# A nanobody against a coiled-coil protein from Anaerolineae

The starting design is a 124-residue nanobody that rests against the helices of a coiled coil domain-containing protein from Anaerolineae, mainly through its CDR2 loop. All structures and effects described here are computed, and none has been confirmed by experiment.

Target sequence: MLNLNKQTIEAYQQKMRAQIKEMKAGMQMLEARAENTGADMRIQYQKNMNDWKSRIEEIEAKLNKLSGSSEDAWNDIRSGIDNTMNELQTSIQKAIDQLKN

Starting nanobody: QVQLVESGGGLVQTGDSLRLSCAASGRTFSDYGMGWFRQAPGKERELVAAISASGVFTYYADFAKGRFTISRDNAKNMLYLRMSSLKPEDTAVYYCAALRKFFGEGSEEFAEYWGQGTQVTVSS

Co-folded model of the target and the binder:
Amino acid sequence: MLNLNKQTIEAYQQKMRAQIKEMKAGMQMLEARAENTGADMRIQYQKNMNDWKSRIEEIEAKLNKLSGSSEDAWNDIRSGIDNTMNELQTSIQKAIDQLKN
Amino acid sequence: QVQLVESGGGLVQTGDSLRLSCAASGRTFSDYGMGWFRQAPGKERELVAAISASGVFTYYADFAKGRFTISRDNAKNMLYLRMSSLKPEDTAVYYCAALRKFFGEGSEEFAEYWGQGTQVTVSS
Repeated sequence: MLNLNKQTIEAYQQKMRAQIKEMKAGMQMLEARAENTGADMRIQYQKNMNDWKSRIEEIEAKLNKLSGSSEDAWNDIRSGIDNTMNELQTSIQKAIDQLKN
Repeated sequence: QVQLVESGGGLVQTGDSLRLSCAASGRTFSDYGMGWFRQAPGKERELVAAISASGVFTYYADFAKGRFTISRDNAKNMLYLRMSSLKPEDTAVYYCAALRKFFGEGSEEFAEYWGQGTQVTVSS
């Protein structure tokens, strides 16, 4: 039985913020490396960068809403965060992999 | 100092699967990127796979792509390598390592702490 409490919410928030911190570091690395590439590659990364930043802001806002959420709202918000995090991780990982090749 | 202990190695047949584990103790495990390396007799040690500190990013050597999966459990201070479709060429001592520097480079030069290694032997 899932027991919604302050410690569970805080542990989830801490985990997600650690992942966001790593994603931001990966984005900074991509931005720096894209400056040394051709114009087409820079345009591609810039478009992705704007989308990734917007999605991170949405996740951060939802993380803040978890405090004080009802049990049903918590599960819905968390599921949305998890889905967006997975999509974001996949997109950034793909970009990182393309630079290594 | 971080102490690393590998387990799960052994003798298996071509085509088998095997899961390696690495238990970490000491300093904060979640602050380190982690890697699996292997060394076959007469060869230089090589990267197999690496994973970032939070687990968000992973990297695989070409020979490992599609067959091996690196993962970590920061709550339990554990690192894993699931190996499938094993070949005789995968025979080696496998080492886990804590990486001082960020993922993406997965290089042995960034390994700060090493385990003692676990032997994997794949018979034909």

Numbering is sequential along each chain and follows no antibody scheme. In CDR2, Ser52, Ala53 and Ser54 hydrogen-bond to target Glu22, while Val56, Phe57 and Tyr59 cover a surface that includes target Met23, Ile92 and Ile96. From CDR3, Phe103 also reaches target Ile96.

Each variant mutates the template, meaning the best nanobody so far, and is compared with it.

## The CDR3 edge and target Glu22

What happens with Ala53→Asn and Glu105→Lys? The Ala53 backbone bonds to target Glu22, and Glu105 grazes target Arg33 and Lys100. Predicted affinity is lower, and the nanobody cannot be placed reliably. Lysine may be repelled by those two positive residues, though either mutation could be responsible.

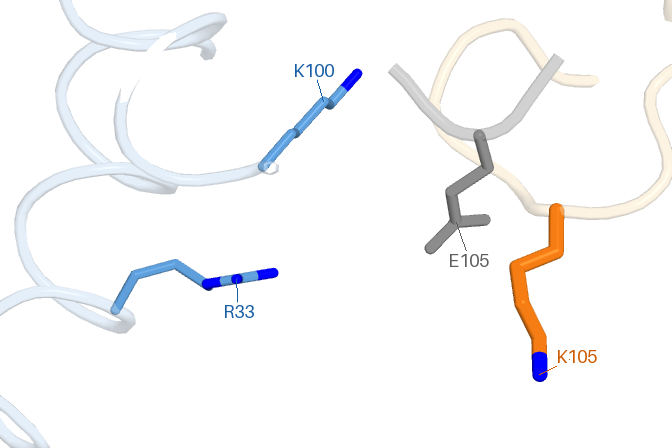
Glu105→Lys near target Arg33 and Lys100, with the old side chain in gray, the new one in orange and target residues in blue. In every panel, a dashed line is a polar contact in that particular model; the text follows the consensus of the predictions, so the two can differ.

How do Lys101→Phe and Glu105→Pro fare in CDR3? Lys101 has no lasting contact, and Glu105 again only skims the target. Predicted affinity is much lower, with no dependable binding position. Removing two charges and restricting the backbone with proline might reshape the loop.

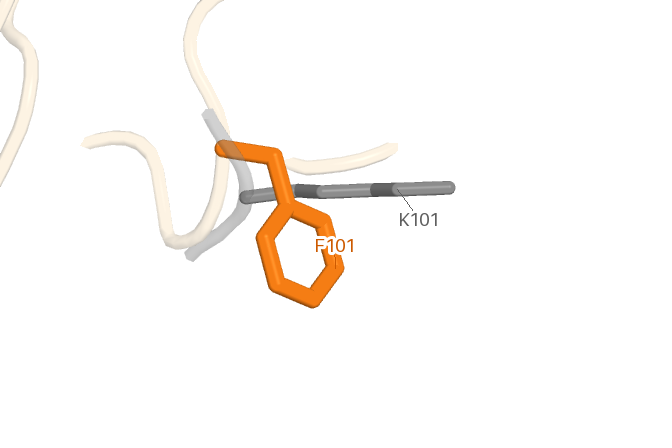
Lys101→Phe, laid onto the template's pose, with no target residue close enough to draw.

What about Gly33→Ala with Ser54→Thr? Gly33, in CDR1, makes no stable contact, while Ser54 lies against target Gln19 and Glu22 and bonds to the latter through backbone and side chain. Predicted affinity is higher, and this variant becomes the template. Thr54 keeps both bonds and also reaches target Ala18, although Tyr59 leaves target Lys100. The added methyl group plausibly improves packing, but Ala33 could contribute without touching the target.

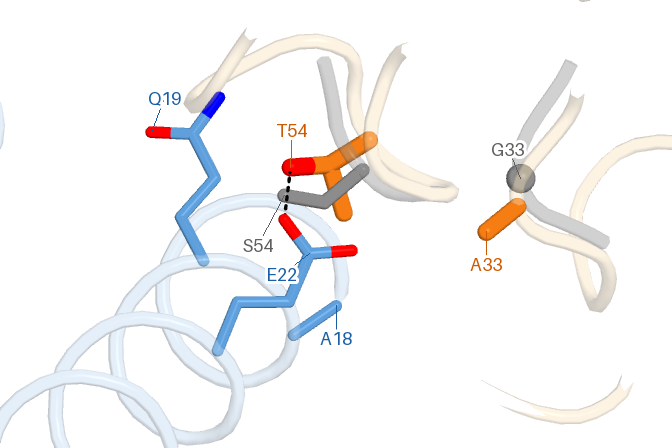
Ser54→Thr and Gly33→Ala, with target Ala18, Gln19 and Glu22.

What follows from pairing Phe29→Leu with Thr54→Ser? Phe29 is outside the interface, and Thr54 touches target Ala18, Gln19 and Glu22. The pair has lower predicted affinity. Ser54 keeps the hydrogen bonds but loses target Ala18, which fits a role for the methyl group, though Leu29 may also matter.

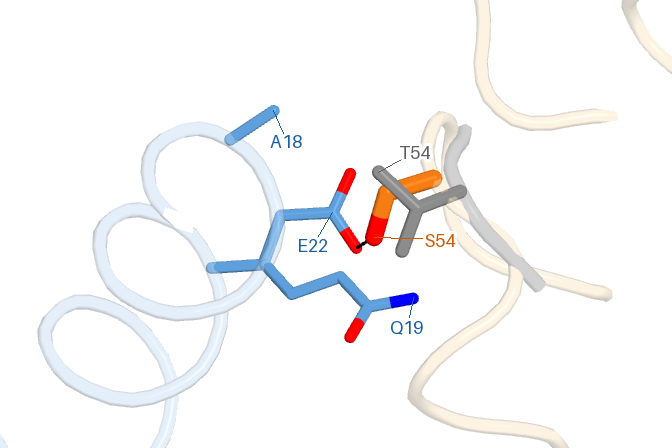
Thr54→Ser beside target Ala18, Gln19 and Glu22.

What does Ser52→Asn do alone? The serine hydrogen-bonds to target Glu22. Predicted affinity is far lower, and no convincing complex emerges. Asparagine can also donate hydrogen bonds, so the likely problem is its greater size or different geometry.

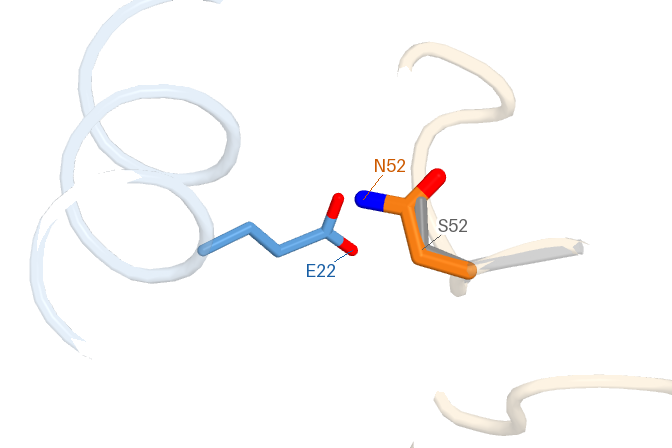
Ser52→Asn, laid onto the template's pose, near target Glu22.

How does Ala53→Arg with Glu105→Asp compare? Ala53 bonds to target Glu22 through its backbone, and in this template Glu105 forms a salt bridge with target Arg33. Predicted affinity is essentially unchanged, so the template stays. Arg53 adds a salt bridge to target Glu22 and Tyr59 regains target Lys100, but the shorter Asp105 loses its partner. Gains and losses may cancel.

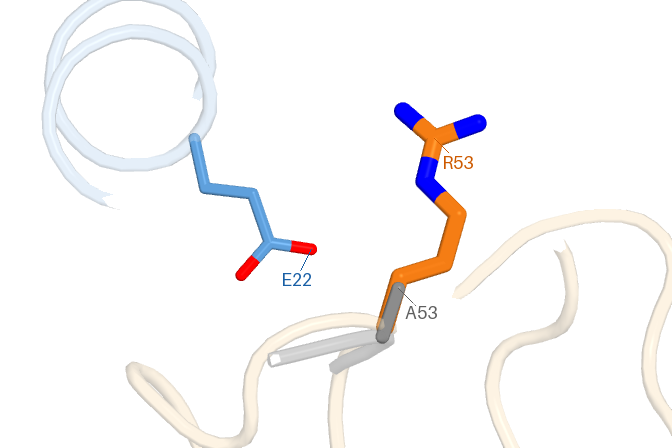
Ala53→Arg beside target Glu22.

## CDR2 and its neighbour Phe103

What comes of Thr54→Glu, Phe57→Tyr and Thr58→Ile? Thr54 bonds to target Glu22, Phe57 nestles among target Glu22, Met23, Ile92, Gln93 and Ile96, and the Thr58 backbone bonds to target Gln93. Predicted affinity is much lower, and the placement is uncertain. An acid facing target Glu22 and a hydroxyl in a largely nonpolar patch are both plausible causes.

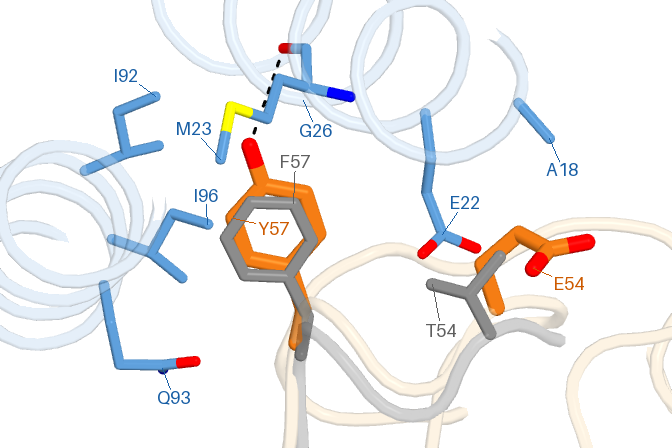
Phe57→Tyr and Thr54→Glu, with target residues including Glu22, Met23, Ile92 and Ile96.

Where do Thr54→Arg, Phe103→Tyr and Glu105→Leu lead? Thr54 holds target Glu22, Phe103 covers target Ala25, Gly26, Met29 and Ile96, and Glu105 pairs with target Arg33. The result is far lower predicted affinity. Arg54 loses the side-chain hydrogen bond, Tyr103 retains only target Met29, and Leu105 cannot form a salt bridge. New contacts between Val56 and target Glu22 apparently fail to compensate.

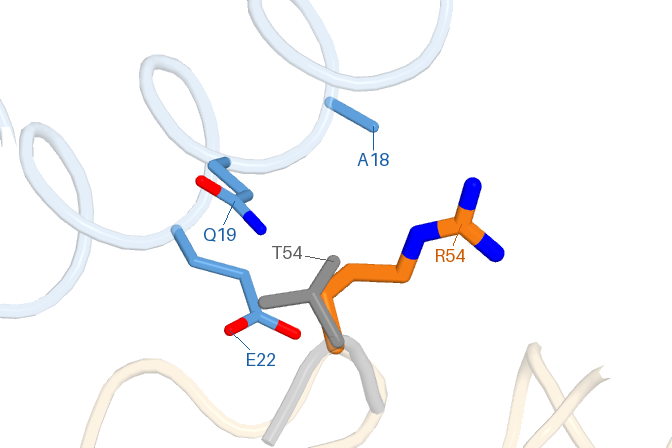
Thr54→Arg beside target Ala18, Gln19 and Glu22.

What if Thr54→Asn, Val56→His and Phe103→Met come together? Thr54 and Phe103 sit as just described, and Val56 touches target Gln19, Met23 and Gln89. Predicted affinity is again much lower, without a trustworthy pose. Three packing side chains change shape at once, so none can be singled out.

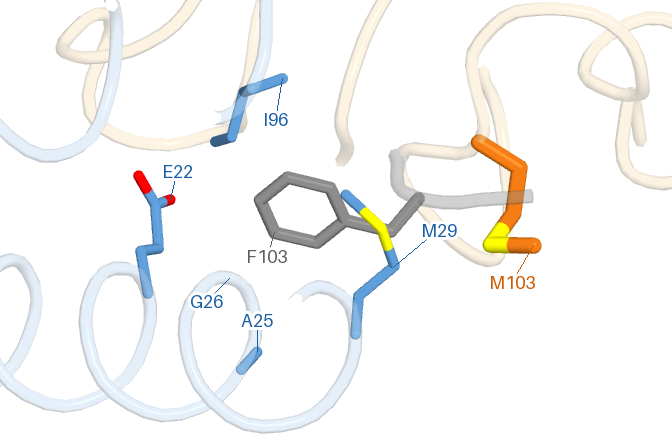
Phe103→Met, laid onto the template's pose, near target Ala25, Gly26, Met29 and Ile96.

What is the effect of Ser52→Gly, Ala53→Tyr and Thr58→Val? The first two residues bond to target Glu22 and the third to target Gln93. Predicted affinity is far lower, and the position of the nanobody is unresolved. Glycine removes the hydroxyl that bonded to target Glu22, one possible cause among the three mutations.

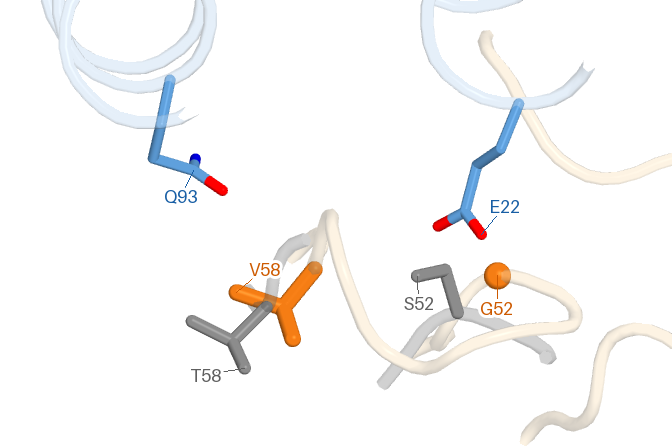
Thr58→Val and Ser52→Gly, with target Glu22 and Gln93.

How does Phe57→His perform by itself? The phenyl ring sits among target Met23, Ile92, Ile96 and their neighbours. This mutation gives much lower predicted affinity and no reliable pose. Histidine is smaller and more polar, which suggests that the patch needs a hydrophobic ring, as the earlier tyrosine variant also hinted.

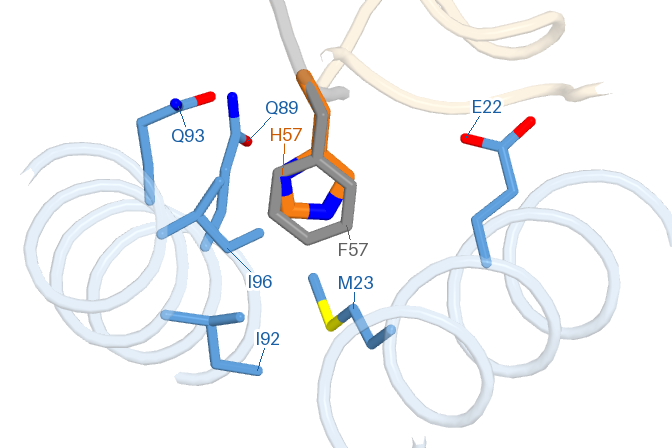
Phe57→His, laid onto the template's pose, among target residues including Met23, Ile92 and Ile96.

## CDR3 near target Met29 and Arg33

What does Gly104→Pro change? The glycine has no persistent contact in this template. Predicted affinity is higher, and the proline is carried forward. Its ring rests on target Met29, adding nonpolar contact, and probably also stiffens the loop beside Phe103.

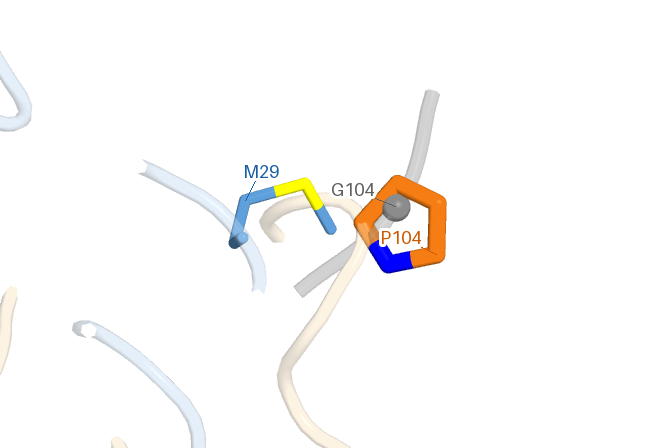
Gly104→Pro beside target Met29.

What happens when Glu105→Asp is made alone? Glu105 forms a salt bridge with target Arg33. Predicted affinity comes out lower. Asp105 keeps that bridge and touches target Met29, and Pro104 reaches target Ile96, but Phe103 loses target Ala25, Gly26 and Ile96. The shorter acid may hold its partner by pulling the loop out of position.

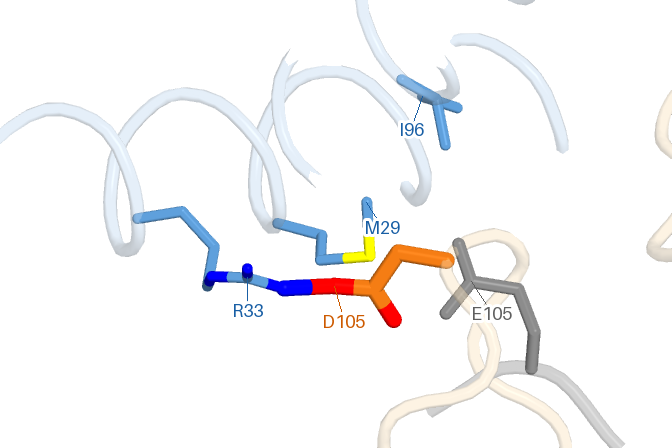
Glu105→Asp, with the template laid onto the new pose, near target Met29, Arg33 and Ile96.

How about Ser52→Thr, Thr58→Arg and Pro104→Asp? These residues contact target Glu22, Gln93 and Met29, respectively. Together the mutations give lower predicted affinity. Thr52 and Arg58 preserve the hydrogen bonds, but Asp104 gives up target Met29 and only brushes target Arg33, while Val56 loses its packing against target Gln89. The lost packing is a likely contributor.

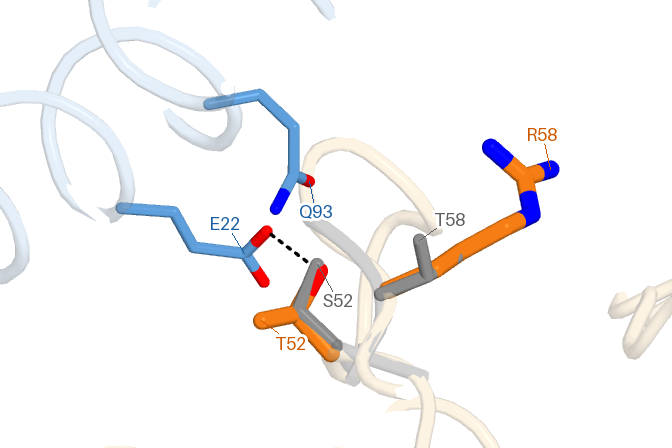
Ser52→Thr and Thr58→Arg, with target Glu22 and Gln93.

Does the charge reversal Glu109→Arg matter? This CDR3 glutamate makes no regular contact with the target. Predicted affinity stays about level, and the template is kept. Arg109 finds no partner either, which probably explains the tolerance.

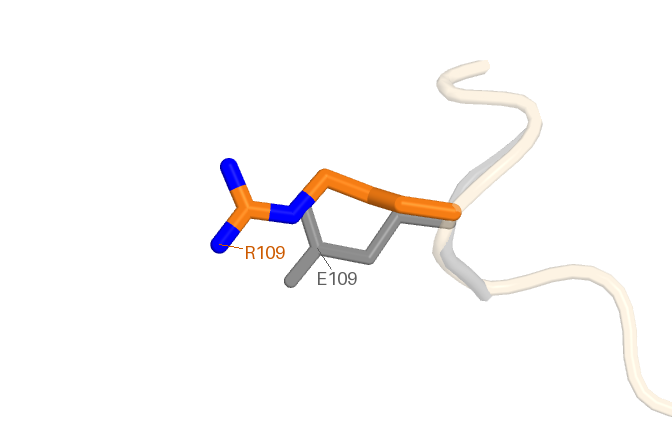
Glu109→Arg, with no target residue close enough to draw.

## Both loops across the helices

What results from Thr54→Ser, Pro104→Gly and Phe110→Tyr? Thr54 lies against target Ala18, Gln19 and Glu22, Pro104 rests on target Met29, and Phe110 is off the interface. Predicted affinity is much lower. Ser54 keeps the same partners this time, including target Ala18, but Gly104 loses target Met29 and Phe103 loses target Ile96. Undoing two earlier mutations probably contributes, though Tyr110 cannot be excluded.

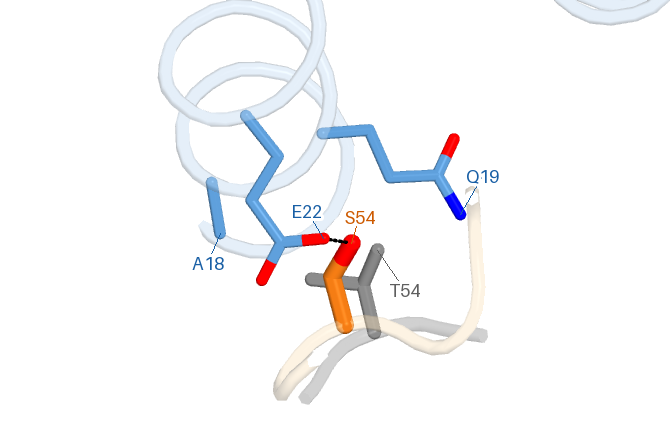
Thr54→Ser with target Ala18, Gln19 and Glu22.

How do Ala53→Glu, Val56→Met and Gly106→Leu work out? The Ala53 backbone bonds to target Glu22, Val56 now touches target Gln19 and Gln89, and Gly106 has no steady partner. Predicted affinity is higher, and all three enter the template. Met56 also reaches target Met23, Leu106 grazes target Lys100, and the Pro104 backbone bonds to target Arg33, which loses its salt bridge with Glu105. Glu53 keeps its backbone bond despite bringing like charges together. Better packing by methionine is plausible, but the credit cannot be divided.

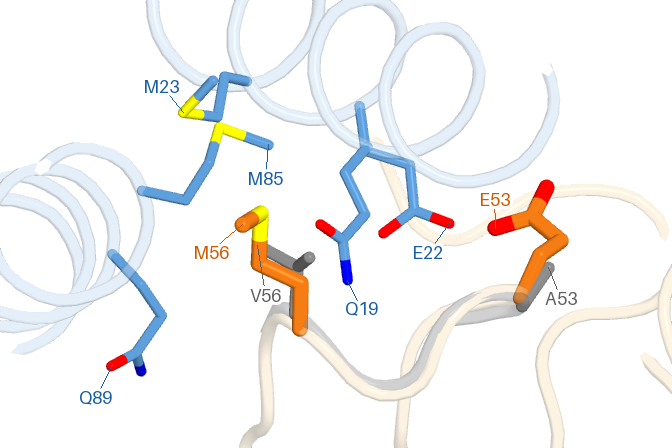
Val56→Met and Ala53→Glu, with target residues including Gln19, Glu22, Met23 and Gln89.

What does shortening an acid, Glu53→Asp, do? Glu53 bonds through its backbone to target Glu22, with the two negative charges close together. Predicted affinity is far lower. Asp53 makes the same contacts, so these do not explain the difference. Perhaps its shorter side chain has less freedom to turn the charge away.

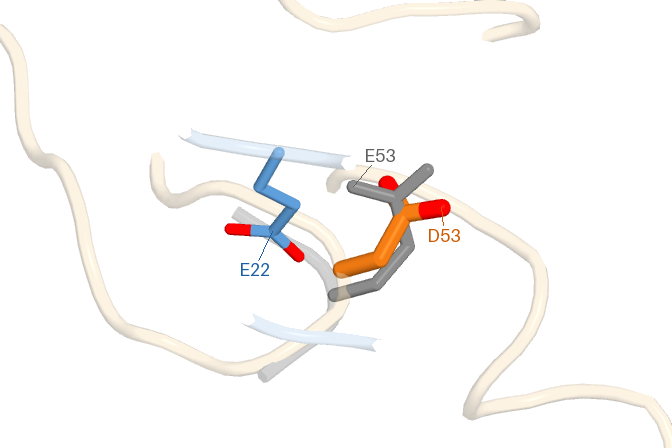
Glu53→Asp beside target Glu22.

What happens with three tyrosines, Ser52→Tyr, Met56→Tyr and Pro104→Tyr? Ser52 bonds to target Glu22, Met56 lies against target Gln19, Met23 and Gln89, and Pro104 contacts target Met29 and Arg33. The variant has much lower predicted affinity. The nanobody shifts, and although Tyr56 reaches target Met85 and other new contacts appear, residues 52 and 53 lose their bonds to target Glu22. Thr54 also leaves target Ala18 and Gln19, and Tyr104 makes only glancing contact. The bulky rings probably displace the loops.

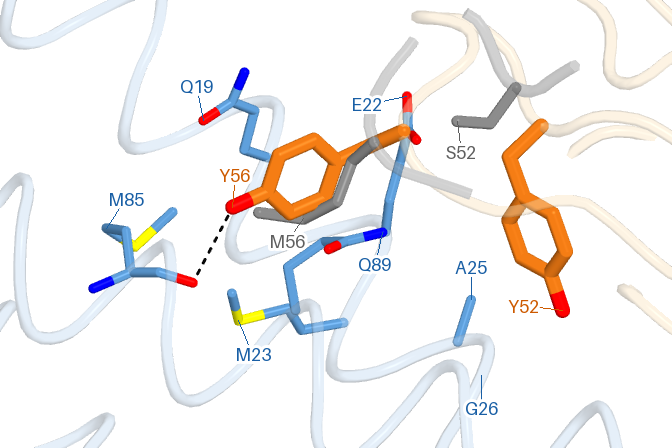
Met56→Tyr and Ser52→Tyr, with target residues including Glu22, Met23, Met85 and Gln89.

## The whole interface

The best design carries Gly33→Ala, Ala53→Glu, Ser54→Thr, Val56→Met, Gly104→Pro and Gly106→Leu. Its predicted affinity is much higher than that of the starting nanobody, and its interface is modelled with confidence.

Final nanobody: QVQLVESGGGLVQTGDSLRLSCAASGRTFSDYAMGWFRQAPGKERELVAAISETGMFTYYADFAKGRFTISRDNAKNMLYLRMSSLKPEDTAVYYCAALRKFFPELSEEFAEYWGQGTQVTVSS

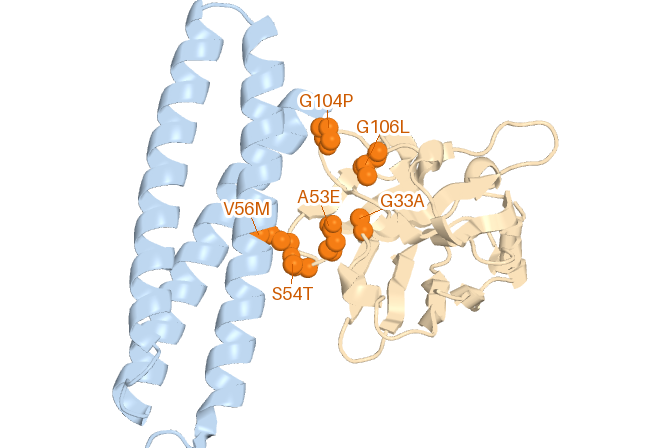
The final complex, with the target in pale blue, the nanobody in pale orange and the side chains that differ from the start as orange spheres.

The predictions favor a binder that surrounds target Glu22 with hydrogen bonds, using small hydroxyl side chains at nanobody positions 52 and 54, preferably serine and threonine. Position 53 bonds through its backbone and accommodates alanine, arginine or glutamate in the combinations tried. Position 58 likewise uses its backbone, holding target Gln93.

They also favor nonpolar packing across the helices: Phe57 on target Met23, Ile92 and Ile96, Phe103 on target Ala25, Gly26, Met29 and Ile96, and Pro104 on target Met29. Met56 against target Met23 fits this pattern, although it was never tested alone.

The clearest mutations to avoid, each giving lower predicted affinity on its own, introduce asparagine at nanobody position 52, histidine at 57, or aspartate at 53 or 105. Several bulky rings added together are also disfavored. Salt bridges are a weaker guide than close fit, since the best design does without the one to target Arg33.